Side-chain replacements in a minibinder against ethanolamine-phosphate cytidylyltransferase

The target is ethanolamine-phosphate cytidylyltransferase from the Burkholderia cepacia complex, possibly a single domain of it: MRLVGYLSDTFDLFHVGHLNILRYAKEHCDYLVVGVATDELIHKTSGMHPVIPFNERLEIVRSVRSVDSAIADATGDWIDAWGVLQFDCLFDRAANVVSSAEKLGAGIAIPDVEVVHLKPLPTTSSASLRDTLESINRLARDVCFDVDPASLAIRRALQ

The starting design is a minibinder of 64 residues: DEIEELKFFIKILKRNIKLLERMLKSEKMSKEQREIIRPMKRFLKRNLKEFKEEKKAEEKKEKQ

In silico complex, binder last:
Amino acid sequence: MRLVGYLSDTFDLFHVGHLNILRYAKEHCDYLVVGVATDELIHKTSGMHPVIPFNERLEIVRSVRSVDSAIADATGDWIDAWGVLQFDCLFDRAANVVSSAEKLGAGIAIPDVEVVHLKPLPTTSSASLRDTLESINRLARDVCFDVDPASLAIRRALQ
Amino acid sequence: DEIEELKFFIKILKRNIKLLERMLKSEKMSKEQREIIRPMKRFLKRNLKEFKEEKKAEEKKEKQ
């Protein structure tokens, strides 16, 4: 039986923590689908704008060898993604699953999905990094800066 | 190929570090905002070192 796994994140300013989580998730499923939060979703849920535009974040995630498919996450709700993808396991980044579990506590049955909790990694504090990224995202609205399209050129240069 | 993937992410990290450096030089950025970005830049530089070390380790495996 082929296990389909799902993981969703912003993947803004892609770094080794993102890569390690994706590699770990792929070790626990046969086919890994990754949701990448849209710019609109990030703004709606956090009041912030990402440093890296959605299209670049999506293409970077698609370039990771452990990622079998990368799609837009416009809702932030893994139940909506499950309705489309019918995945077998959900890789829990604590904030996402806790939020969904709180919604389901209102009497909605959880789909037949195994939740795989990601192990804490000893090398990098995820909480400290998340706080820093949230602060940078807030600054993107306050600082006029030109996001360099050269990130797409980096992908082409690797061909 | 794992080495080619590591090369790609090294390039991405260098690009992101450069972006944060440009933000730190912006006259529009307050002192408080700079204190938020500096830790992120330091973190990405540490990640860059880690990827370079991983690439060296993978290159050594190919020689064996």

The site is largely hydrophobic. The binder's first helix lies against target residues including Leu13, Phe14, Ile60, Val64 and Arg65. Its second helix covers the target's His15 and Val16 and a helical stretch from Leu129 to Leu139. All structures and binding changes described here are a model's predictions, not experimental observations. Each variant is made from, and compared with, the running best.

The first variant is D1W/F8L/M29F. In the binder, Asp1 grazes target Arg65, Phe8 rests on target Ser63 and Ile154, and Met29 meets target Val143. Computed binding goes down, and the starting design stays. The model cannot place the variant reliably. Shrinking Phe8 may remove useful packing, but any of the replacements could be responsible.

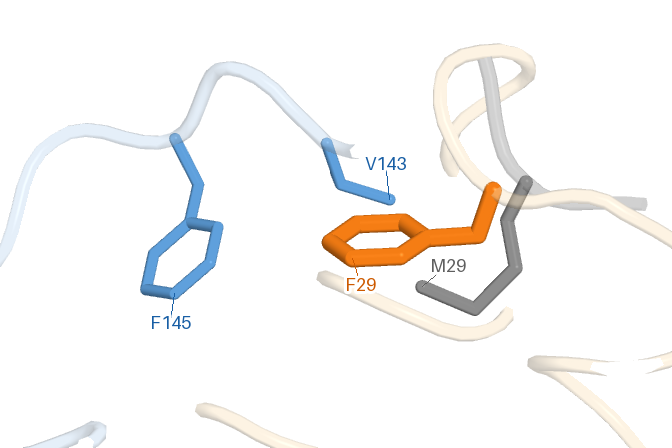
M29F overlaid on the earlier pose near target Val143 and Phe145, with the old side chain gray, the new one orange and target residues blue. Here and below, any dashes link polar atoms that lie close in one sampled model; a bond that most other predictions lack is treated as absent in the text.

F51P replaces a phenylalanine in the binder's second helix that packs against target Leu19. Predicted affinity falls sharply, and no dependable pose emerges. Proline lacks the backbone NH that a helix uses for hydrogen bonding, so it probably distorts the helix as well as removing the aromatic contact.

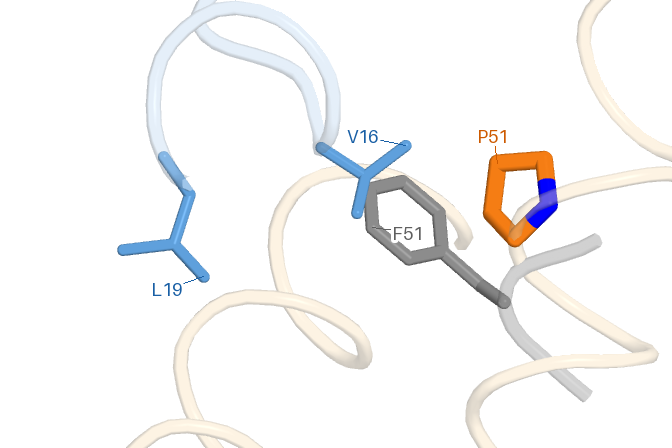
F51P beside target Val16 and Leu19.

K11L changes a first-helix lysine that has no lasting contact with the target. The calculation favors it, and it becomes the running best. The new leucine packs on target Ala153, while the binder shifts and its Leu19 loses its packing on target Val51. An uncharged side chain plausibly suits this nonpolar edge better than lysine, although the shift may also contribute.

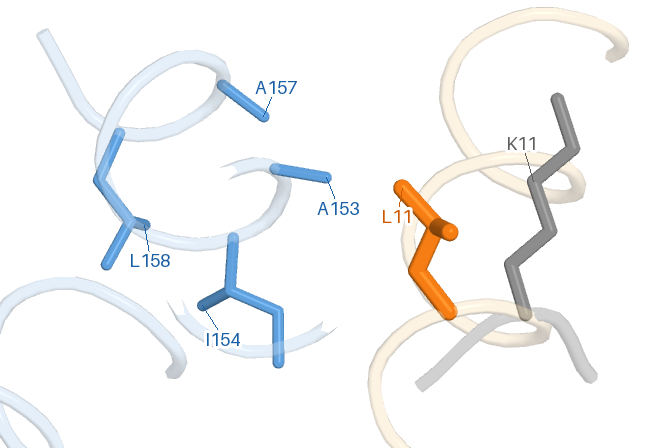
K11L with target Ala153, Ile154, Ala157 and Leu158.

N47Q lengthens a second-helix asparagine that lies against target Val16 and hydrogen-bonds to its backbone. The result is a predicted loss, with the binder's placement uncertain. Glutamine offers the same amide one carbon farther out, which suggests that this hydrogen bond depends on reach as well as chemistry.

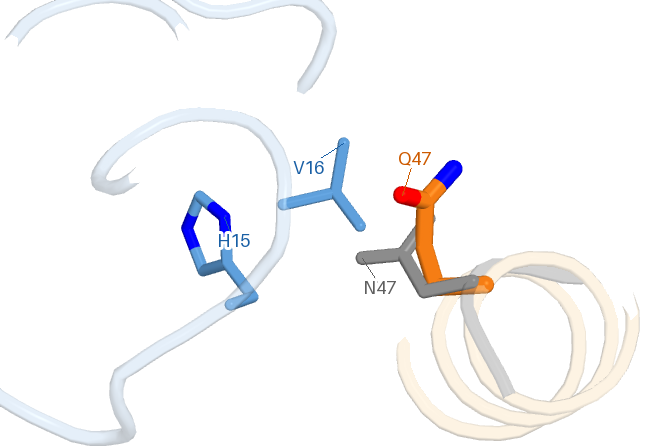
N47Q overlaid on the earlier pose near target His15 and Val16.

In E2I/L19A/I37L, binder Glu2 starts out in a salt bridge with target Arg65, binder Leu19 against target Cys144, and binder Ile37 against target Ile136. The combination is strongly disfavored and yields no trustworthy pose. It removes a charge pair, shortens one hydrophobic side chain and reshapes another, and these effects cannot be separated.

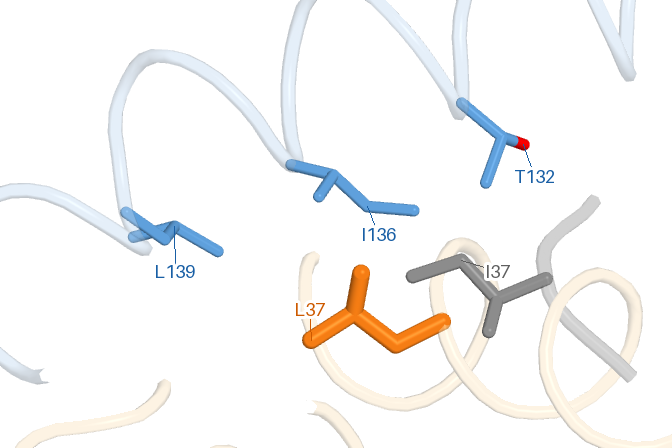
I37L with target Thr132, Ile136 and Leu139.

M29Y/I36T/E50M alters the binder's loop and second helix. Beforehand, Met29 packs on target Leu139, Ile36 packs on target Thr132, and Glu50 only brushes target Val16. Predicted affinity rises, and all three replacements are carried forward. Tyr29 keeps the Leu139 contact, Thr36 sits on target Ser135, and Met50 finds no steady partner. Binder Ile37 also gains target Leu139, and binder Met40 gains target Leu133 and Ile136. The second helix may simply seat better, though no single replacement can be credited.

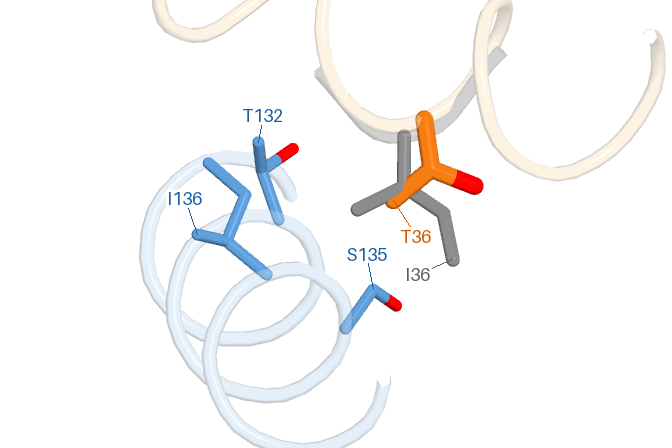
I36T near target Thr132, Ser135 and Ile136, with the old binder overlaid on the new pose.

M40F puts a ring in place of that methionine, which lies on target Leu133 and Ile136. Computed binding stays about level, so the running best is unchanged. The phenylalanine keeps both partners and adds target Leu13, His15, Leu129 and Thr132, while binder Leu19 picks up target Phe145. There appears to be room for a ring, but a broader set of contacts does not guarantee a predicted gain.

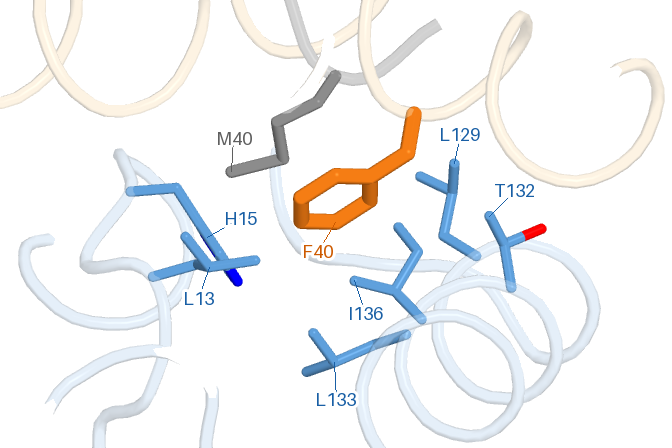
M40F among target Leu13, His15, Leu129, Thr132, Leu133 and Ile136.

Next comes E5I/N16F/F43Y. Binder Glu5 forms salt bridges with target Arg23 and Arg65, packs on the latter and hydrogen-bonds to its backbone. Binder Asn16 touches target Leu13 and bonds to the backbone of target Phe14, while binder Phe43 covers target His15, Val16 and Leu129. The predicted loss is large, and the model settles on no clear pose. One possible cause is that phenylalanine cannot make the side-chain hydrogen bond of Asn16, but the other replacements may matter as much.

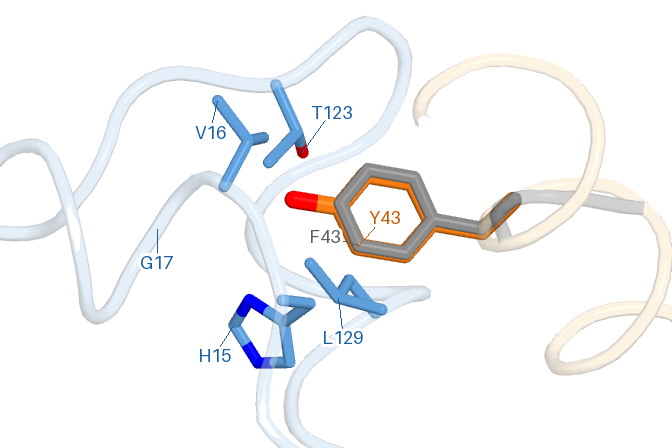
F43Y overlaid on the earlier pose near target His15, Val16, Gly17, Thr123 and Leu129.

F9P replaces a first-helix ring that nestles against target Phe14, Leu19 and Val64. It is expected to hurt badly, and the binder can no longer be positioned with confidence. As at position 51, proline likely costs both hydrophobic packing and regular helical geometry.

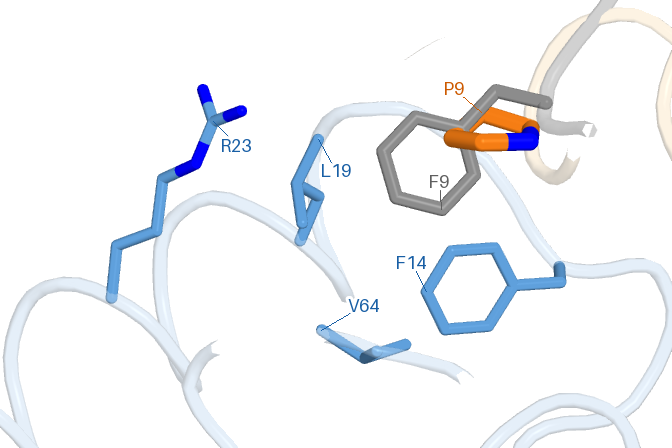
F9P overlaid on the earlier pose near target Phe14, Leu19, Arg23 and Val64.

I12M/R15K/F43W keeps each side chain's chemical class. Binder Ile12 packs on target Ile60, binder Arg15 pairs with target Glu56, and binder Phe43 sits on target His15, Val16 and Leu129. Computed binding drops steeply, without a reliable pose. Even conservative replacements alter shape and length, and a larger ring at position 43 is just one candidate explanation.

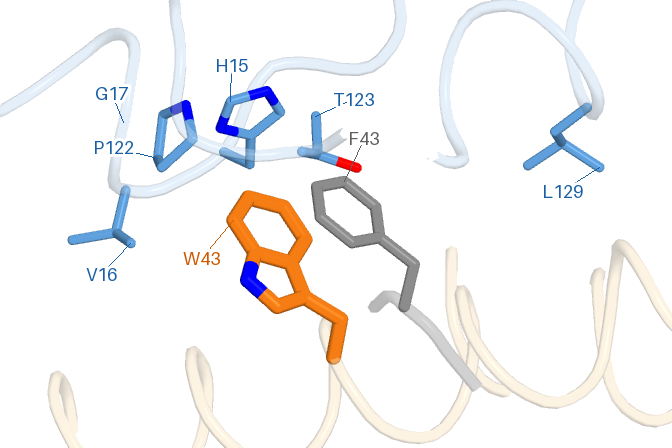
F43W with target His15, Val16, Gly17, Pro122, Thr123 and Leu129.

R15M/K28A/F43Y revisits binder Arg15 and Phe43, with those same partners, and includes loop residue Lys28, which has no stable target contact. The calculation strongly disfavors it. Met15 cannot form the salt bridge and merely skims target Ser151, Ala28 stays clear of the target, and Tyr43 retains only target His15. Both the lost charge pair and the reduced ring packing are plausible causes.

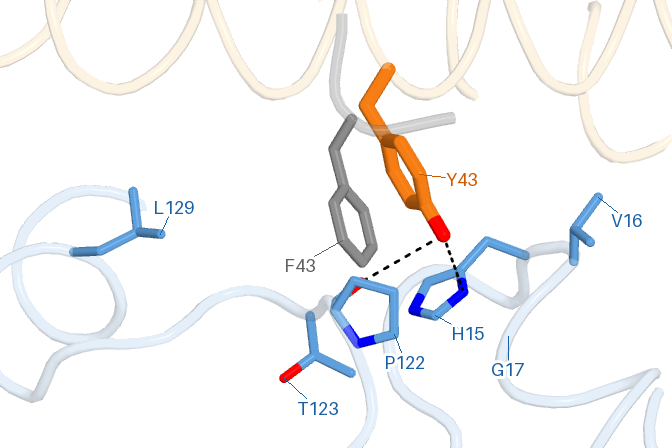
F43Y with target His15, Val16, Gly17, Pro122, Thr123 and Leu129.

E2Y replaces a glutamate near the binder's N-terminus that, in the current pose, only grazes target Arg65. Predicted affinity is essentially unchanged, and the replacement is not kept. The tyrosine makes glancing contact with target Arg23 and Arg65, and binder Met40 loses target Leu133. Position 2 seems too peripheral for a ring to add much.

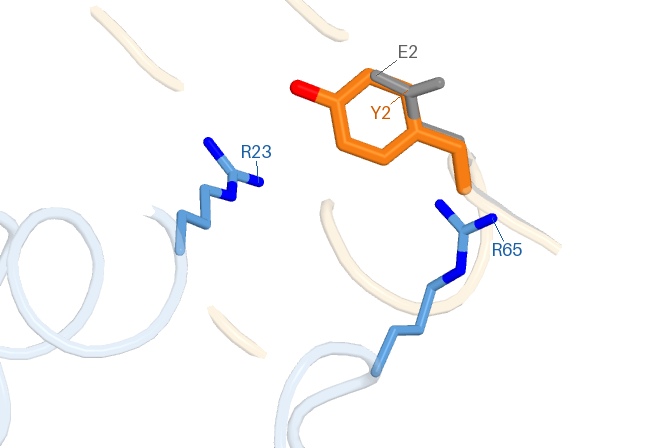
E2Y near target Arg23 and Arg65, with the old binder overlaid on the new pose.

E5M/L13E/L20D falls entirely within the first helix. Binder Glu5 engages target Arg23 and Arg65, binder Leu13 lightly touches target Phe14, and binder Leu20 packs on target Ile136. A large predicted loss follows, with no convincing placement. Putting carboxylates beside nonpolar surfaces is probably costly because they must shed water, though the replacement at position 5 may share the blame.

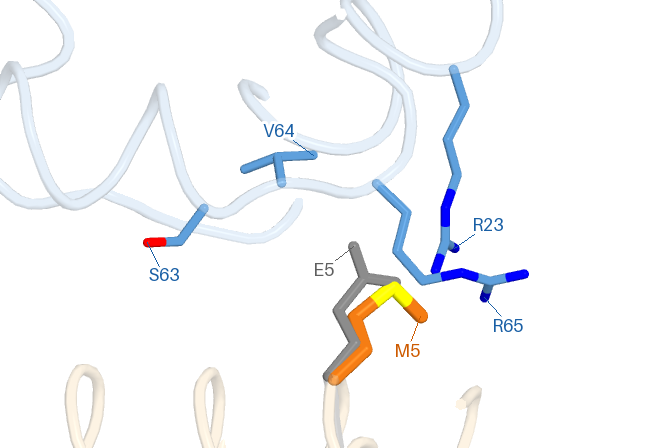
E5M overlaid on the earlier pose near target Arg23, Ser63, Val64 and Arg65.

In F8S/Y29L/N47W, the outgoing binder residues are Phe8 on target Ile60 and Ser63, Tyr29 on target Leu139, and Asn47 with its bond to the target Val16 backbone. Predicted affinity falls a long way, and the pose is unresolved. Serine offers little hydrophobic surface, and tryptophan is a bulky substitute for a small amide, so several explanations fit.

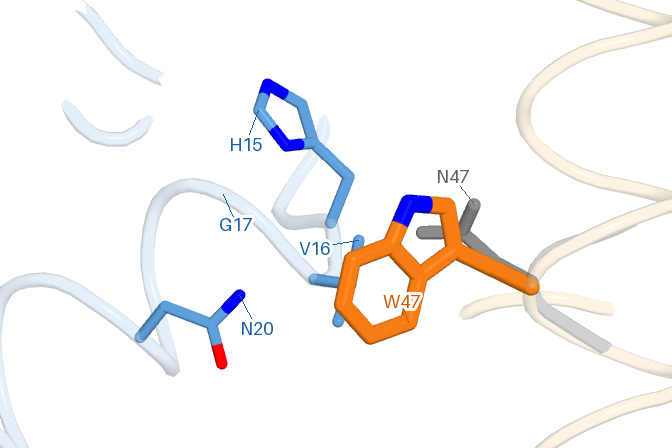
N47W overlaid on the earlier pose near target His15, Val16, Gly17 and Asn20.

E5Y/L19I/M40F spans both helices. Binder Glu5 holds target Arg23 and Arg65, binder Leu19 barely reaches target Val51 and Ile52, and binder Met40 rests on target Leu133 and Ile136. Computed binding goes up, making this the running best. Tyr5 gives up the salt bridges but packs on target Val64 and Arg65 and keeps the hydrogen bond to the Arg65 backbone. Ile19 packs on target Val51 and Phe145, and Phe40 spreads over target Leu13, His15, Leu129, Thr132 and Ile136. Meanwhile binder Phe9 loses target Leu19, and binder Phe43 loses target Val16. Since M40F alone was neutral, the gain likely involves position 5, position 19 or the combination.

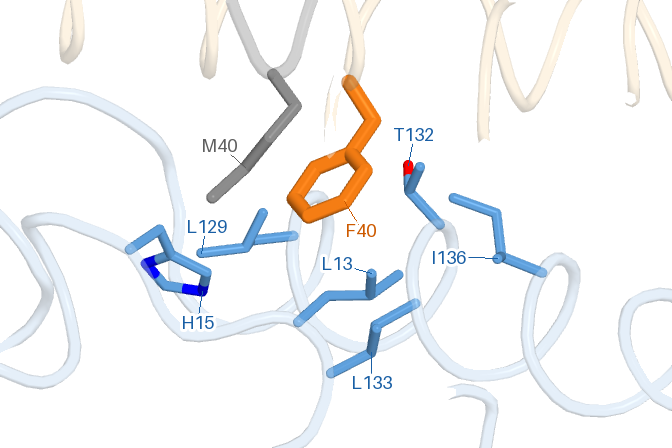
M40F among target Leu13, His15, Leu129, Thr132, Leu133 and Ile136.

L11A trims the binder leucine that now packs on target Ala153 and Ile154. The calculation shows little difference, and leucine stays. Alanine has no steady target contact, and packing is also lost between binder Arg15 and target Ile154, binder Ile19 and target Phe145, and binder Thr36 and target Thr132. The contacts do not explain this tolerance. Perhaps the earlier predicted gain owed more to removing lysine than to adding leucine.

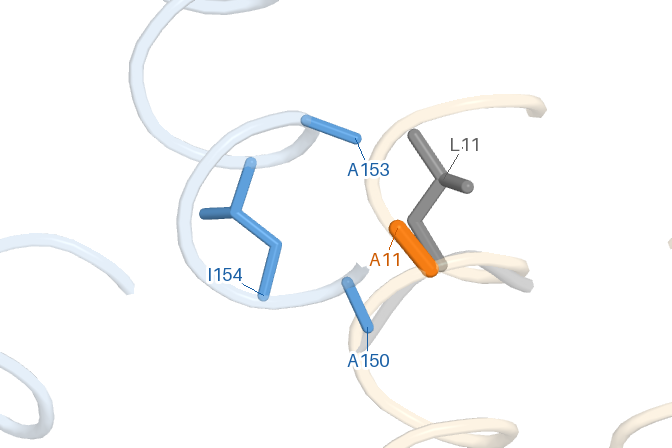
L11A with target Ala150, Ala153 and Ile154.

E2S/F8W/N47E changes binder Glu2, now salt-bridged to target Arg65, binder Phe8, which lies on target Ile60, Ser63, Ala157 and Leu158, and binder Asn47 at target Val16. It is expected to hurt severely. Ser2 only brushes Arg65, Trp8 trades Ala157 for target Val64, and Glu47 keeps both the packing and the backbone bond at Val16. Neighboring contacts rearrange, with binder Phe9 leaving Val64 for target His15 and Leu19. The larger ring may displace the first helix, or the new charge at position 47 may be poorly accommodated, but neither is tested alone.

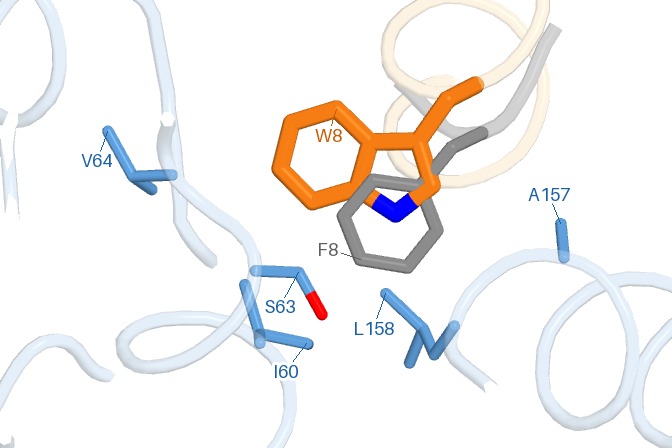
F8W with target Ile60, Ser63, Val64, Ala157 and Leu158.

The best design overall carries E5Y/K11L/L19I/M29Y/I36T/M40F/E50M. Its computed binding is far better than that of the starting design, and its interface is predicted with confidence. Its sequence is: DEIEYLKFFILILKRNIKILERMLKSEKYSKEQRETIRPFKRFLKRNLKMFKEEKKAEEKKEKQ

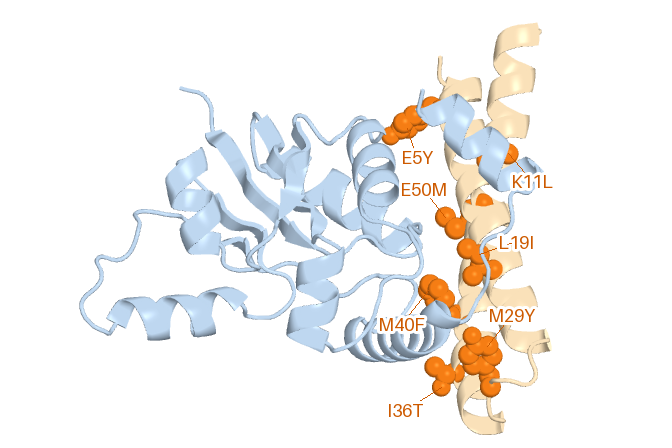
The whole final complex, with the target pale blue, the binder pale orange and side chains that differ from the start as orange spheres.

The predictions favor a binder that covers this target with hydrophobic side chains from both helices. On the first helix, Phe8, Phe9 and Ile12 cover the target surface around Phe14, Ile60 and Val64, while Ile19, Leu20 and Met23 reach target Val51, Phe145 and Ile136. On the second, phenylalanine or methionine at position 40 fits against target Ile136, Phe43 lies on target His15 and Leu129, and Phe51 covers target Val16 and Leu19. Tyrosines at binder positions 5 and 29 combine packing with hydrogen bonds to the backbone of target Arg65 and Leu139, though each arrived with other replacements. Position 11 does well with a nonpolar residue, whether leucine or alanine.

The favored polar contacts are binder Asn47 to the target Val16 backbone and, on less direct evidence, binder Asn16 to the target Phe14 backbone and binder Arg15 to target Glu56. The calculations argue against proline at positions 9 and 51 and against lengthening Asn47. More tentatively, because these were tried only in combinations, they discourage resizing Phe8, enlarging Phe43 and placing acidic side chains against the target's nonpolar surface.